The target was the stage 0 sporulation protein A homolog from Moorellaceae.

Target sequence: MAMRVLIIEDNDLNLELLLAILEQLDLQMELLTATDGRQGWEIFQKEGPDLVFLDMQLPVVDGFILAGRMKQARPQTVIVGITAYAMTGDRERVLASGCDHYLAKPVTPAAVRNCSPRFLGSHKRAIQRPAALINA

Starting minibinder sequence: SRSKEDHLELFGMLLVRLGREKKAGKDTKKQKEVLKEFIAMFIEAQKTMPPMTEEEKKEFREDLKVAKIILQ

This is the structural model for those sequences.
């Protein structure tokens, strides 16, 4: 069965970067996306994802409160909190909200591969260089 | 970890994804904005990183050609 992954991120660049990284992993995943916290919560309740990437600095919805709600509703879901602020206090605050793991922006391929046991042993897929995909 | 290598790797991964979306006929306005934002971020980050090697420069130039096609 494919691992179901929900990404809650309102910034287009951050969302596209994370999608690009995840698509390169040699793992069967179903990728679900939400661009705000309300949509994210609705998809979470409907789909019951195995893992959530959560931007902690969402507009309108407090990402720290959302992490707590998700963990209470589905304790087995792994939550990875993503933040622009990599200060020590930010990491502790993210984990205290109920997140299982923490990532700093901008996310990197290595950080994503290492952020959770769910990705251990994953490898990049063999993929053509960008030019080959455009020119073919 | 190697911050420079990570940014170059991210550039390639982003270009592959956006190139696939362009070939699929998806709206390119968002892709162009995303790519411009990434390039601006990359240039700013380069101010604090070691110079690229000759192999890294070659890869970056090839990837820039793809970026220009997407931005058209």
């Amino acid at each position: 069965m494919a691992m179901r992954v929900l990404i809650i991120e309102d910034n287009d660049l951050n969302l596209e970067l994370l999608l690009a990284i995840l698509e390169q992993l040699d793992l069967q995943m179903e990728l679900l996306t939400a661009t705000d916290g309300r949509q994210g919560w609705e998809i979470f309740q409907k789909e019951g994802p195995d893992l959530v990437f959560l931007d902690m600095q969402l507009p309108v919805v407090d990402g720290f409160i959302l992490a707590g709600r998700m963990k209470q509703a589905r304790p087995q879901t792994v939550i990875v909190g993503i933040t622009a602020y990599a200060m020590t206090g930010d990491r502790e605050r993210v984990l205290a909200s109920g997140c299982d793991h923490y990532l700093a922006k901008p996310v990197t391929p290595a950080a994503v591969r290492n952020c959770s046991p769910r990705f251990l042993g994953s490898h990049k897929r063999a993929i053509q260089r960008p030019a080959a995909l455009i020119n073919a | 970890s190697r911050s420079k290598e990570d940014h170059l790797e991210l550039f390639g991964m982003l270009l592959v994804r956006l190139g696939r979306e362009k070939k699929a006929g998806k709206d390119t306005k968002k892709q162009k904005e995303v790519l411009k934002e990434f390039i601006a971020m990359f240039i700013e980050a380069q101010k604090t990183m070691p110079p690229m090697t000759e192999e890294e420069k070659k890869e970056f130039r090839e990837d820039l050609k793809v970026a220009k096609i997407i931005l058209q």

All structures and binding outcomes below were predicted from models, and none was measured.

## Candidate 1: S3T

Binder Ser3, in the N-terminal loop, had no stable contact with the target. The mutation was predicted to be neutral, and the parent was retained. Threonine also made no stable contact, which probably explains why its extra methyl group mattered little.

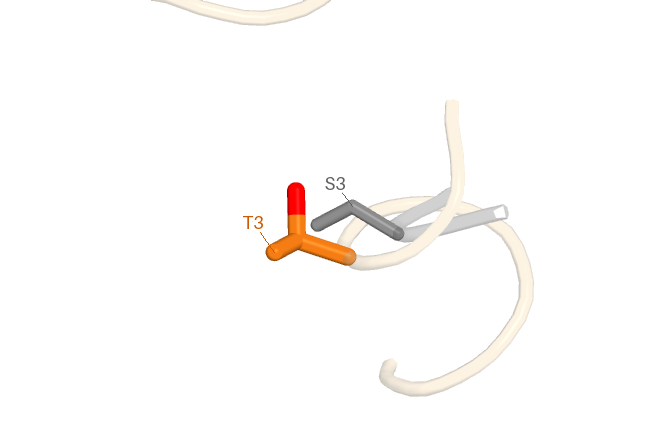
S3T, with no target residue near enough to draw; close-ups show old side chains in gray, new ones in orange and target residues in blue. Each close-up shows one of several predicted models, with close polar atoms joined by dashes; the description keeps to bonds found in a majority of the models.

## Candidate 2: R61E and V66I

Both positions lay in binder helix 3, where Arg61 had no lasting target contact and Val66 packed against target Pro130 and Ala131. Computed binding went up, and this candidate became the parent. Glu61 stayed off the interface, while Ile66 touched target Arg129, Pro130 and Ile134. Binder Ile70 also gained contact with target Leu133, although binder Val16 lost its packing there. The larger isoleucine may have filled this largely nonpolar patch better, but the two mutations were not tested separately.

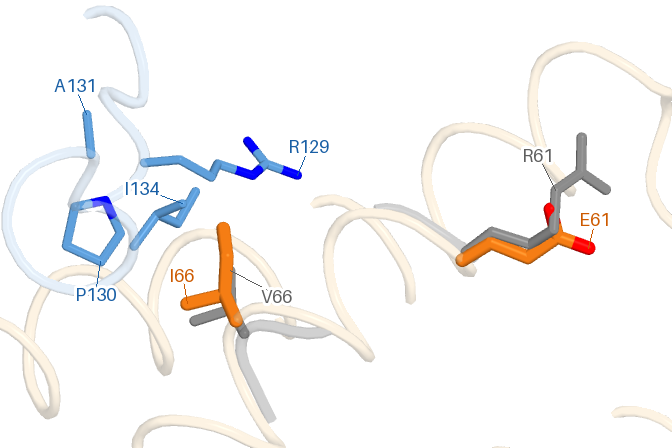
V66I and R61E, with target Arg129, Pro130, Ala131 and Ile134.

## Candidate 3: L10Y

Leu10, in binder helix 1, rested against target Leu17, Ile21 and Pro109. The candidate was predicted to bind worse than the parent and was dropped. Tyr10 kept Pro109 and reached Thr108 but lost both aliphatic partners, suggesting that the ring fitted this hydrophobic site less well than leucine.

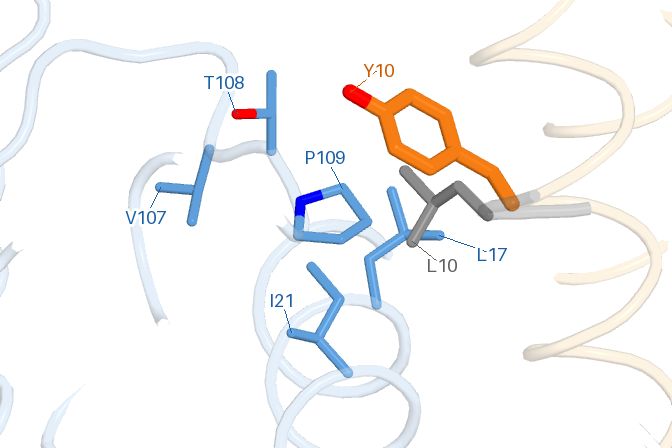
L10Y, with target Leu17, Ile21, Val107, Thr108 and Pro109.

## Candidate 4: V16L and F38L

Binder Val16, in helix 1, only grazed target Gln24 and the loop from Ile127 to Pro130. Binder Phe38, in helix 2, covered target Leu13 and Leu17. Together the mutations were predicted to be strongly deleterious, and neither was kept. Leu16 packed against target Gln128, Pro130 and Leu133, but Leu38 reached only Leu13. Reduced coverage of the leucine pair may have contributed, though crowding at position 16 could not be excluded.

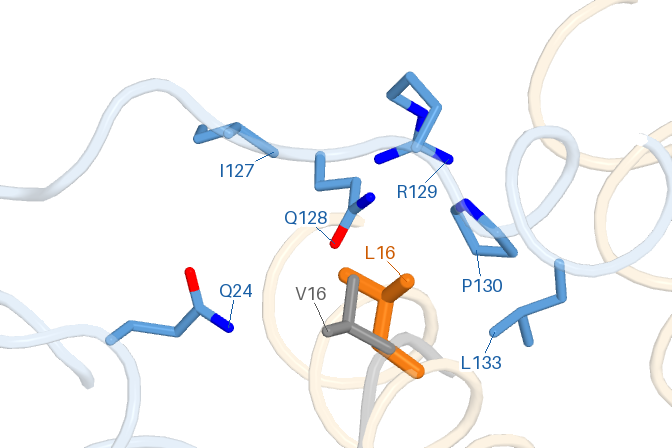
V16L, with target Gln24, Ile127, Gln128, Arg129, Pro130 and Leu133.

## Candidate 5: F38Q

Here binder Phe38, the ring over target Leu13 and Leu17, was replaced alone. Computed binding went down, so the parent stood. Gln38 touched only Leu17, and binder Leu14 lost its contacts with target Glu16 and Leu17. Like leucine, glutamine reached just one of the two target leucines, suggesting that this site needed a broad nonpolar side chain.

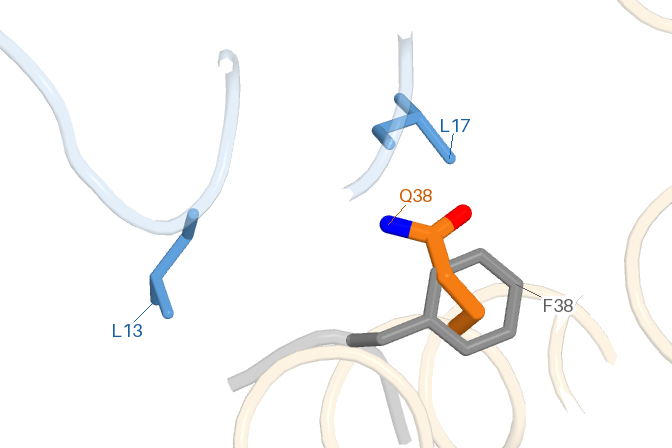
F38Q, with target Leu13 and Leu17.

## Candidate 6: L15Y

Leu15, in binder helix 1, lightly brushed target Pro130. By the model, the candidate was less likely to bind, and it was set aside. Tyr15 packed against target Pro130 and Leu133, but binder helix 3 lost the Glu59 salt bridge and Ile66 packing with target Arg129, along with the Ile69 contact to target Ile134. The ring may have won its contacts at the expense of that helix.

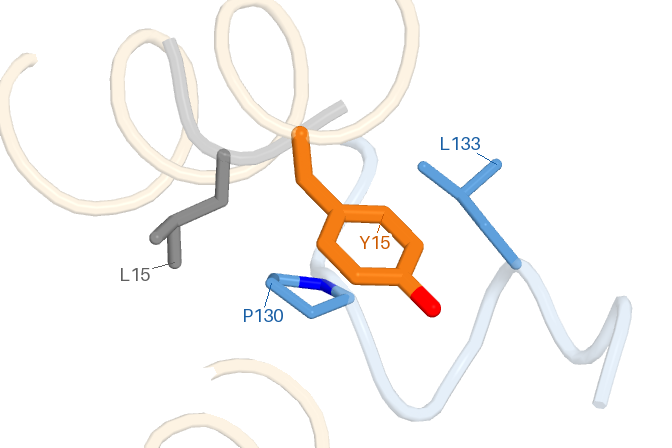
L15Y, with target Pro130 and Leu133.

## Candidate 7: L15M and R17E

In binder helix 1, Leu15 lay at the edge of target Pro130. Arg17 formed salt bridges with target Glu16 and Glu23 and packed against Leu19, Ala20 and Glu23. The candidate was predicted to bind far worse and was discarded. It could not be placed reliably on the target, so its contacts were unknown. Repulsion from a glutamate between two target glutamates was a plausible cause, although the effect of L15M was not isolated.

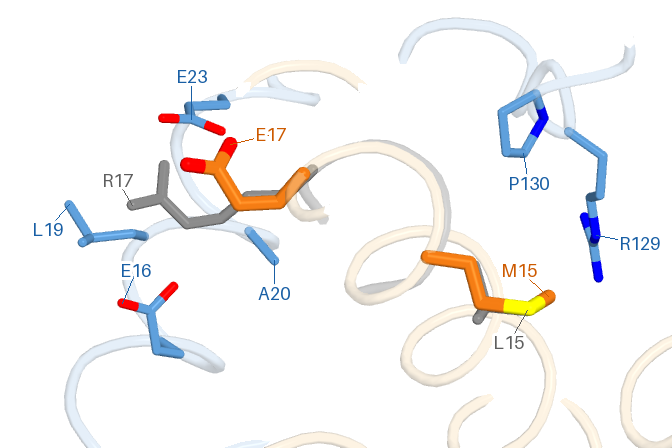
R17E and L15M laid onto the parent's pose, with target Glu16, Leu19, Ala20, Glu23, Arg129 and Pro130.

## Candidate 8: K23E

Lys23, in binder helix 1, made only glancing contact with target Ala132 and Leu133. The mutation was predicted to be beneficial and was carried forward. The new glutamate packed against Leu133 but formed no salt bridge, and the bridge between binder Lys30 and target Asp12 disappeared. Closer packing may have helped, as may a negative charge near the target's basic C-terminal segment, but the contacts did not clearly explain the gain.

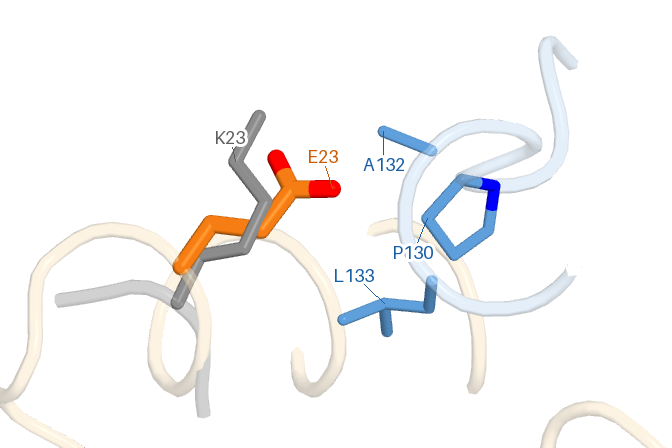
K23E, with target Pro130, Ala132 and Leu133.

## Candidate 9: L15V and R17Y

Binder Leu15 skimmed target Pro130, while binder Arg17 bridged target Glu16 and Glu23. Computed binding fell sharply, and the parent was unchanged. Val15 had no stable target contact. Tyr17 preserved the packing against target Leu19, Ala20 and Glu23 but lost both salt bridges. This suggested that packing could not replace the positive charge, though L15V may have shared in the loss.

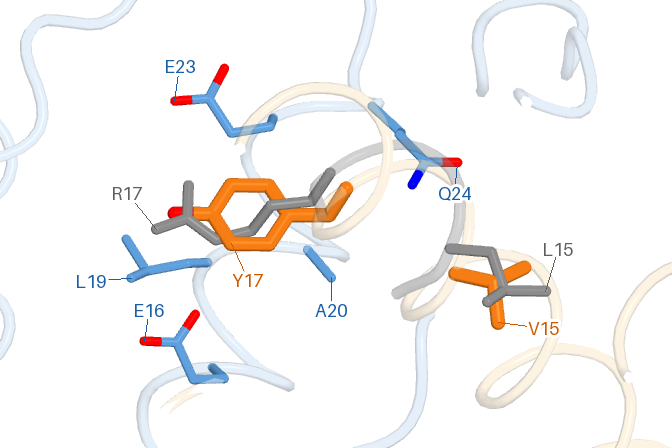
R17Y and L15V, with target Glu16, Leu19, Ala20, Glu23 and Gln24.

## Candidate 10: R20K and M52F

Arg20, in binder helix 1, was in marginal contact with target Gln24, and Met52, in a binder loop, had no stable target contact. This candidate was predicted to bind better and became the parent. Neither Lys20 nor Phe52 engaged the target consistently, so the contacts explained neither the gain nor which mutation produced it.

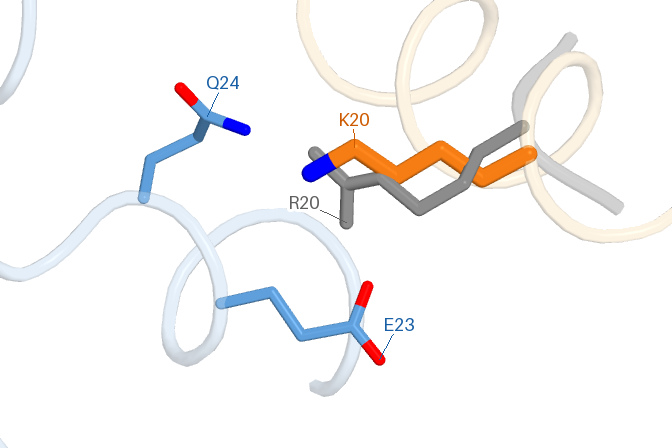
R20K, with target Glu23 and Gln24.

## Candidate 11: R17E and M41P

Binder Arg17 still paired with target Glu16 and Glu23, and Met41, in binder helix 2, just reached target Leu13. The model rated this candidate much less likely to bind, and it was not kept. No reliable bound structure emerged. Charge reversal at position 17 was again a likely factor, but proline, which lacks a backbone amide hydrogen, could also have broken helix 2.

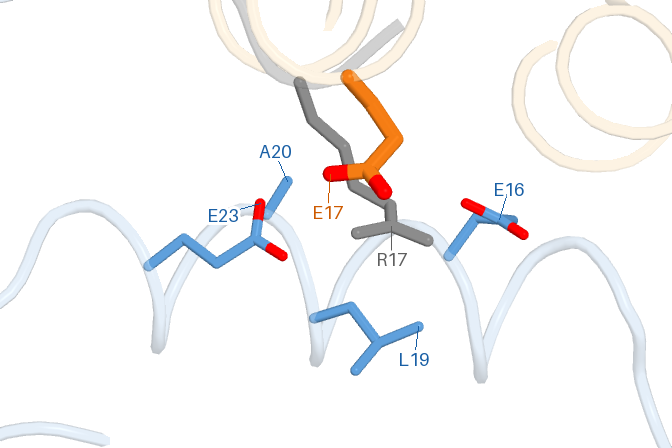
R17E laid onto the parent's pose, with target Glu16, Leu19, Ala20 and Glu23.

## Candidate 12: R17N and E23Y

In binder helix 1, Arg17 held its salt bridges to the target's glutamates, and Glu23 lay against target Leu133. The pair was predicted to be strongly deleterious and was dropped. The binder's placement was again uncertain. Short, uncharged asparagine could not have reproduced the salt bridges, but E23Y also removed a residue that had improved predicted binding, so either may have been responsible.

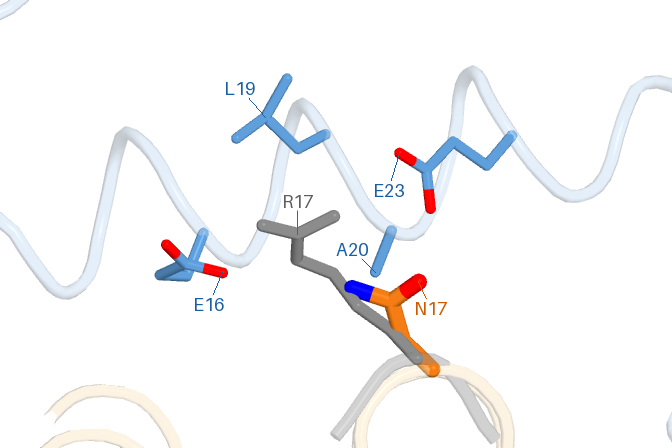
R17N, with target Glu16, Leu19, Ala20 and Glu23.

## Candidate 13: I70F

Ile70, near the end of binder helix 3, packed against target Leu133. With phenylalanine there, computed binding went down, and isoleucine was retained. Phe70 touched the same residue and gained no new partner. The ring may have fitted less well, but the contacts did not show why.

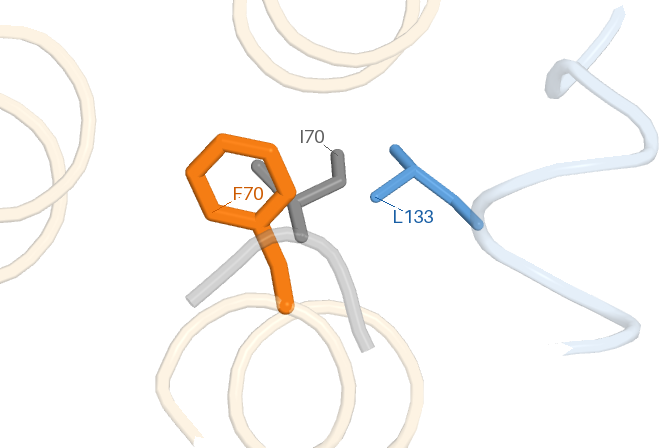
I70F, with target Leu133.

## Candidate 14: K30E

Lys30, in binder helix 2, lay against target Asp12, without a salt bridge in this parent. Computed binding was essentially unchanged, and the mutation was not adopted. Glu30 made only faint contact with Asp12. Tolerance of the reversed charge suggested that the lysine contributed little, and that a flexible side chain could stay clear of the aspartate.

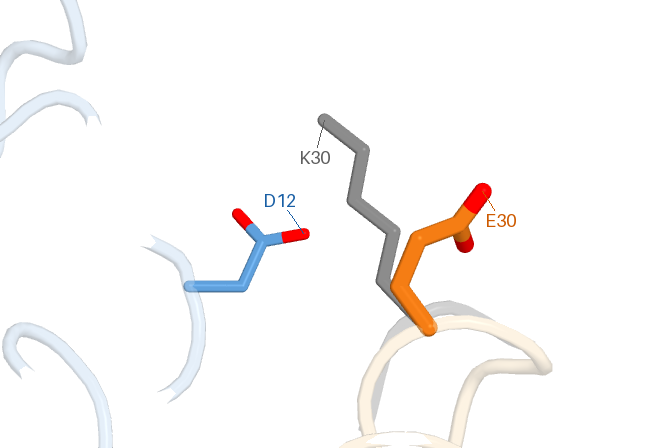
K30E, with target Asp12.

## Candidate 15: K30F

The same binder lysine, beside target Asp12, was changed to phenylalanine. The candidate was predicted to bind much worse and was discarded. Phe30 pressed against target Asp12 and Glu16, and binder Glu21 came close to the like-charged target Glu16. Binder Arg2 also lost its contacts with target Pro106 and Val107. Since either charge had been tolerated at position 30, the likely problem was a bulky nonpolar ring against acidic groups that prefer water.

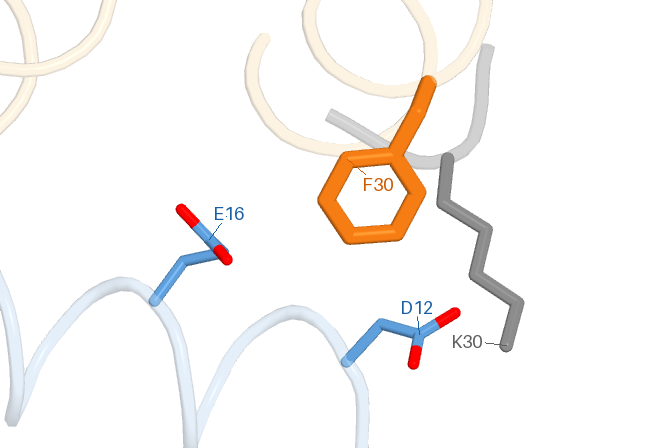
K30F, with target Asp12 and Glu16.

## Candidate 16: L10A and E23R

In binder helix 1, Leu10 packed against target Ile21 and Pro109, and Glu23 against target Leu133. By the model, this candidate was less likely to bind, and the parent stood. Ala10 kept only Pro109, while Arg23 merely brushed target Pro130, Ala132 and Leu133. The loss of Ile21 echoed L10Y, and the positive charge at position 23 resembled the earlier lysine, so both mutations may have contributed.

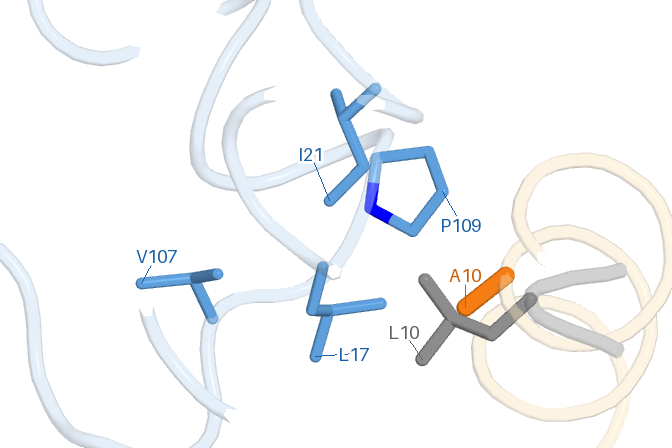
L10A, with target Leu17, Ile21, Val107 and Pro109.

## Final design and target preferences

The best design was candidate 10, which carried R20K, K23E, M52F, R61E and V66I. It was predicted to bind far better than the starting design, with a confidently modelled interface.

Final sequence: SRSKEDHLELFGMLLVRLGKEKEAGKDTKKQKEVLKEFIAMFIEAQKTMPPFTEEEKKEFEEDLKIAKIILQ

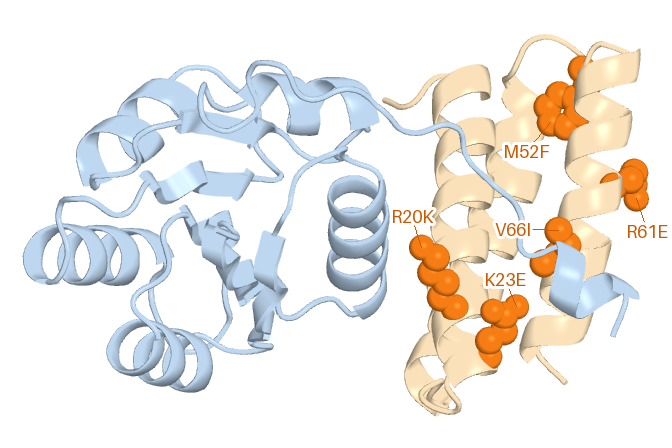
The final complex, with the target in pale blue, the binder in pale orange and side chains that differ from the start as orange spheres.

The predictions favored a binder that covered the target's hydrophobic surface with well-fitted nonpolar side chains. Binder Leu10, preferred over tyrosine, met target Ile21 and Pro109, and Phe38, preferred over glutamine, spanned target Leu13 and Leu17. Binder Met13, Leu14 and Val34 added packing but were never varied. On the target's C-terminal segment, binder Ile66, Ile69 and Ile70 covered Pro130, Leu133 and Ile134, and glutamate was preferred over lysine at binder position 23.

The models also favored arginine at binder position 17, between target Glu16 and Glu23. Every candidate lacking it was predicted to bind far worse, although each carried a second mutation. Binder Glu59 and Asp63, both untested, supplied the opposite charge to target Arg129, while position 30 accepted either lysine or glutamate. The predictions argued against shrinking the side chains at binder positions 10 and 38 and against the aromatic rings tried at 10, 15, 30 and 70, even where a ring made new contacts.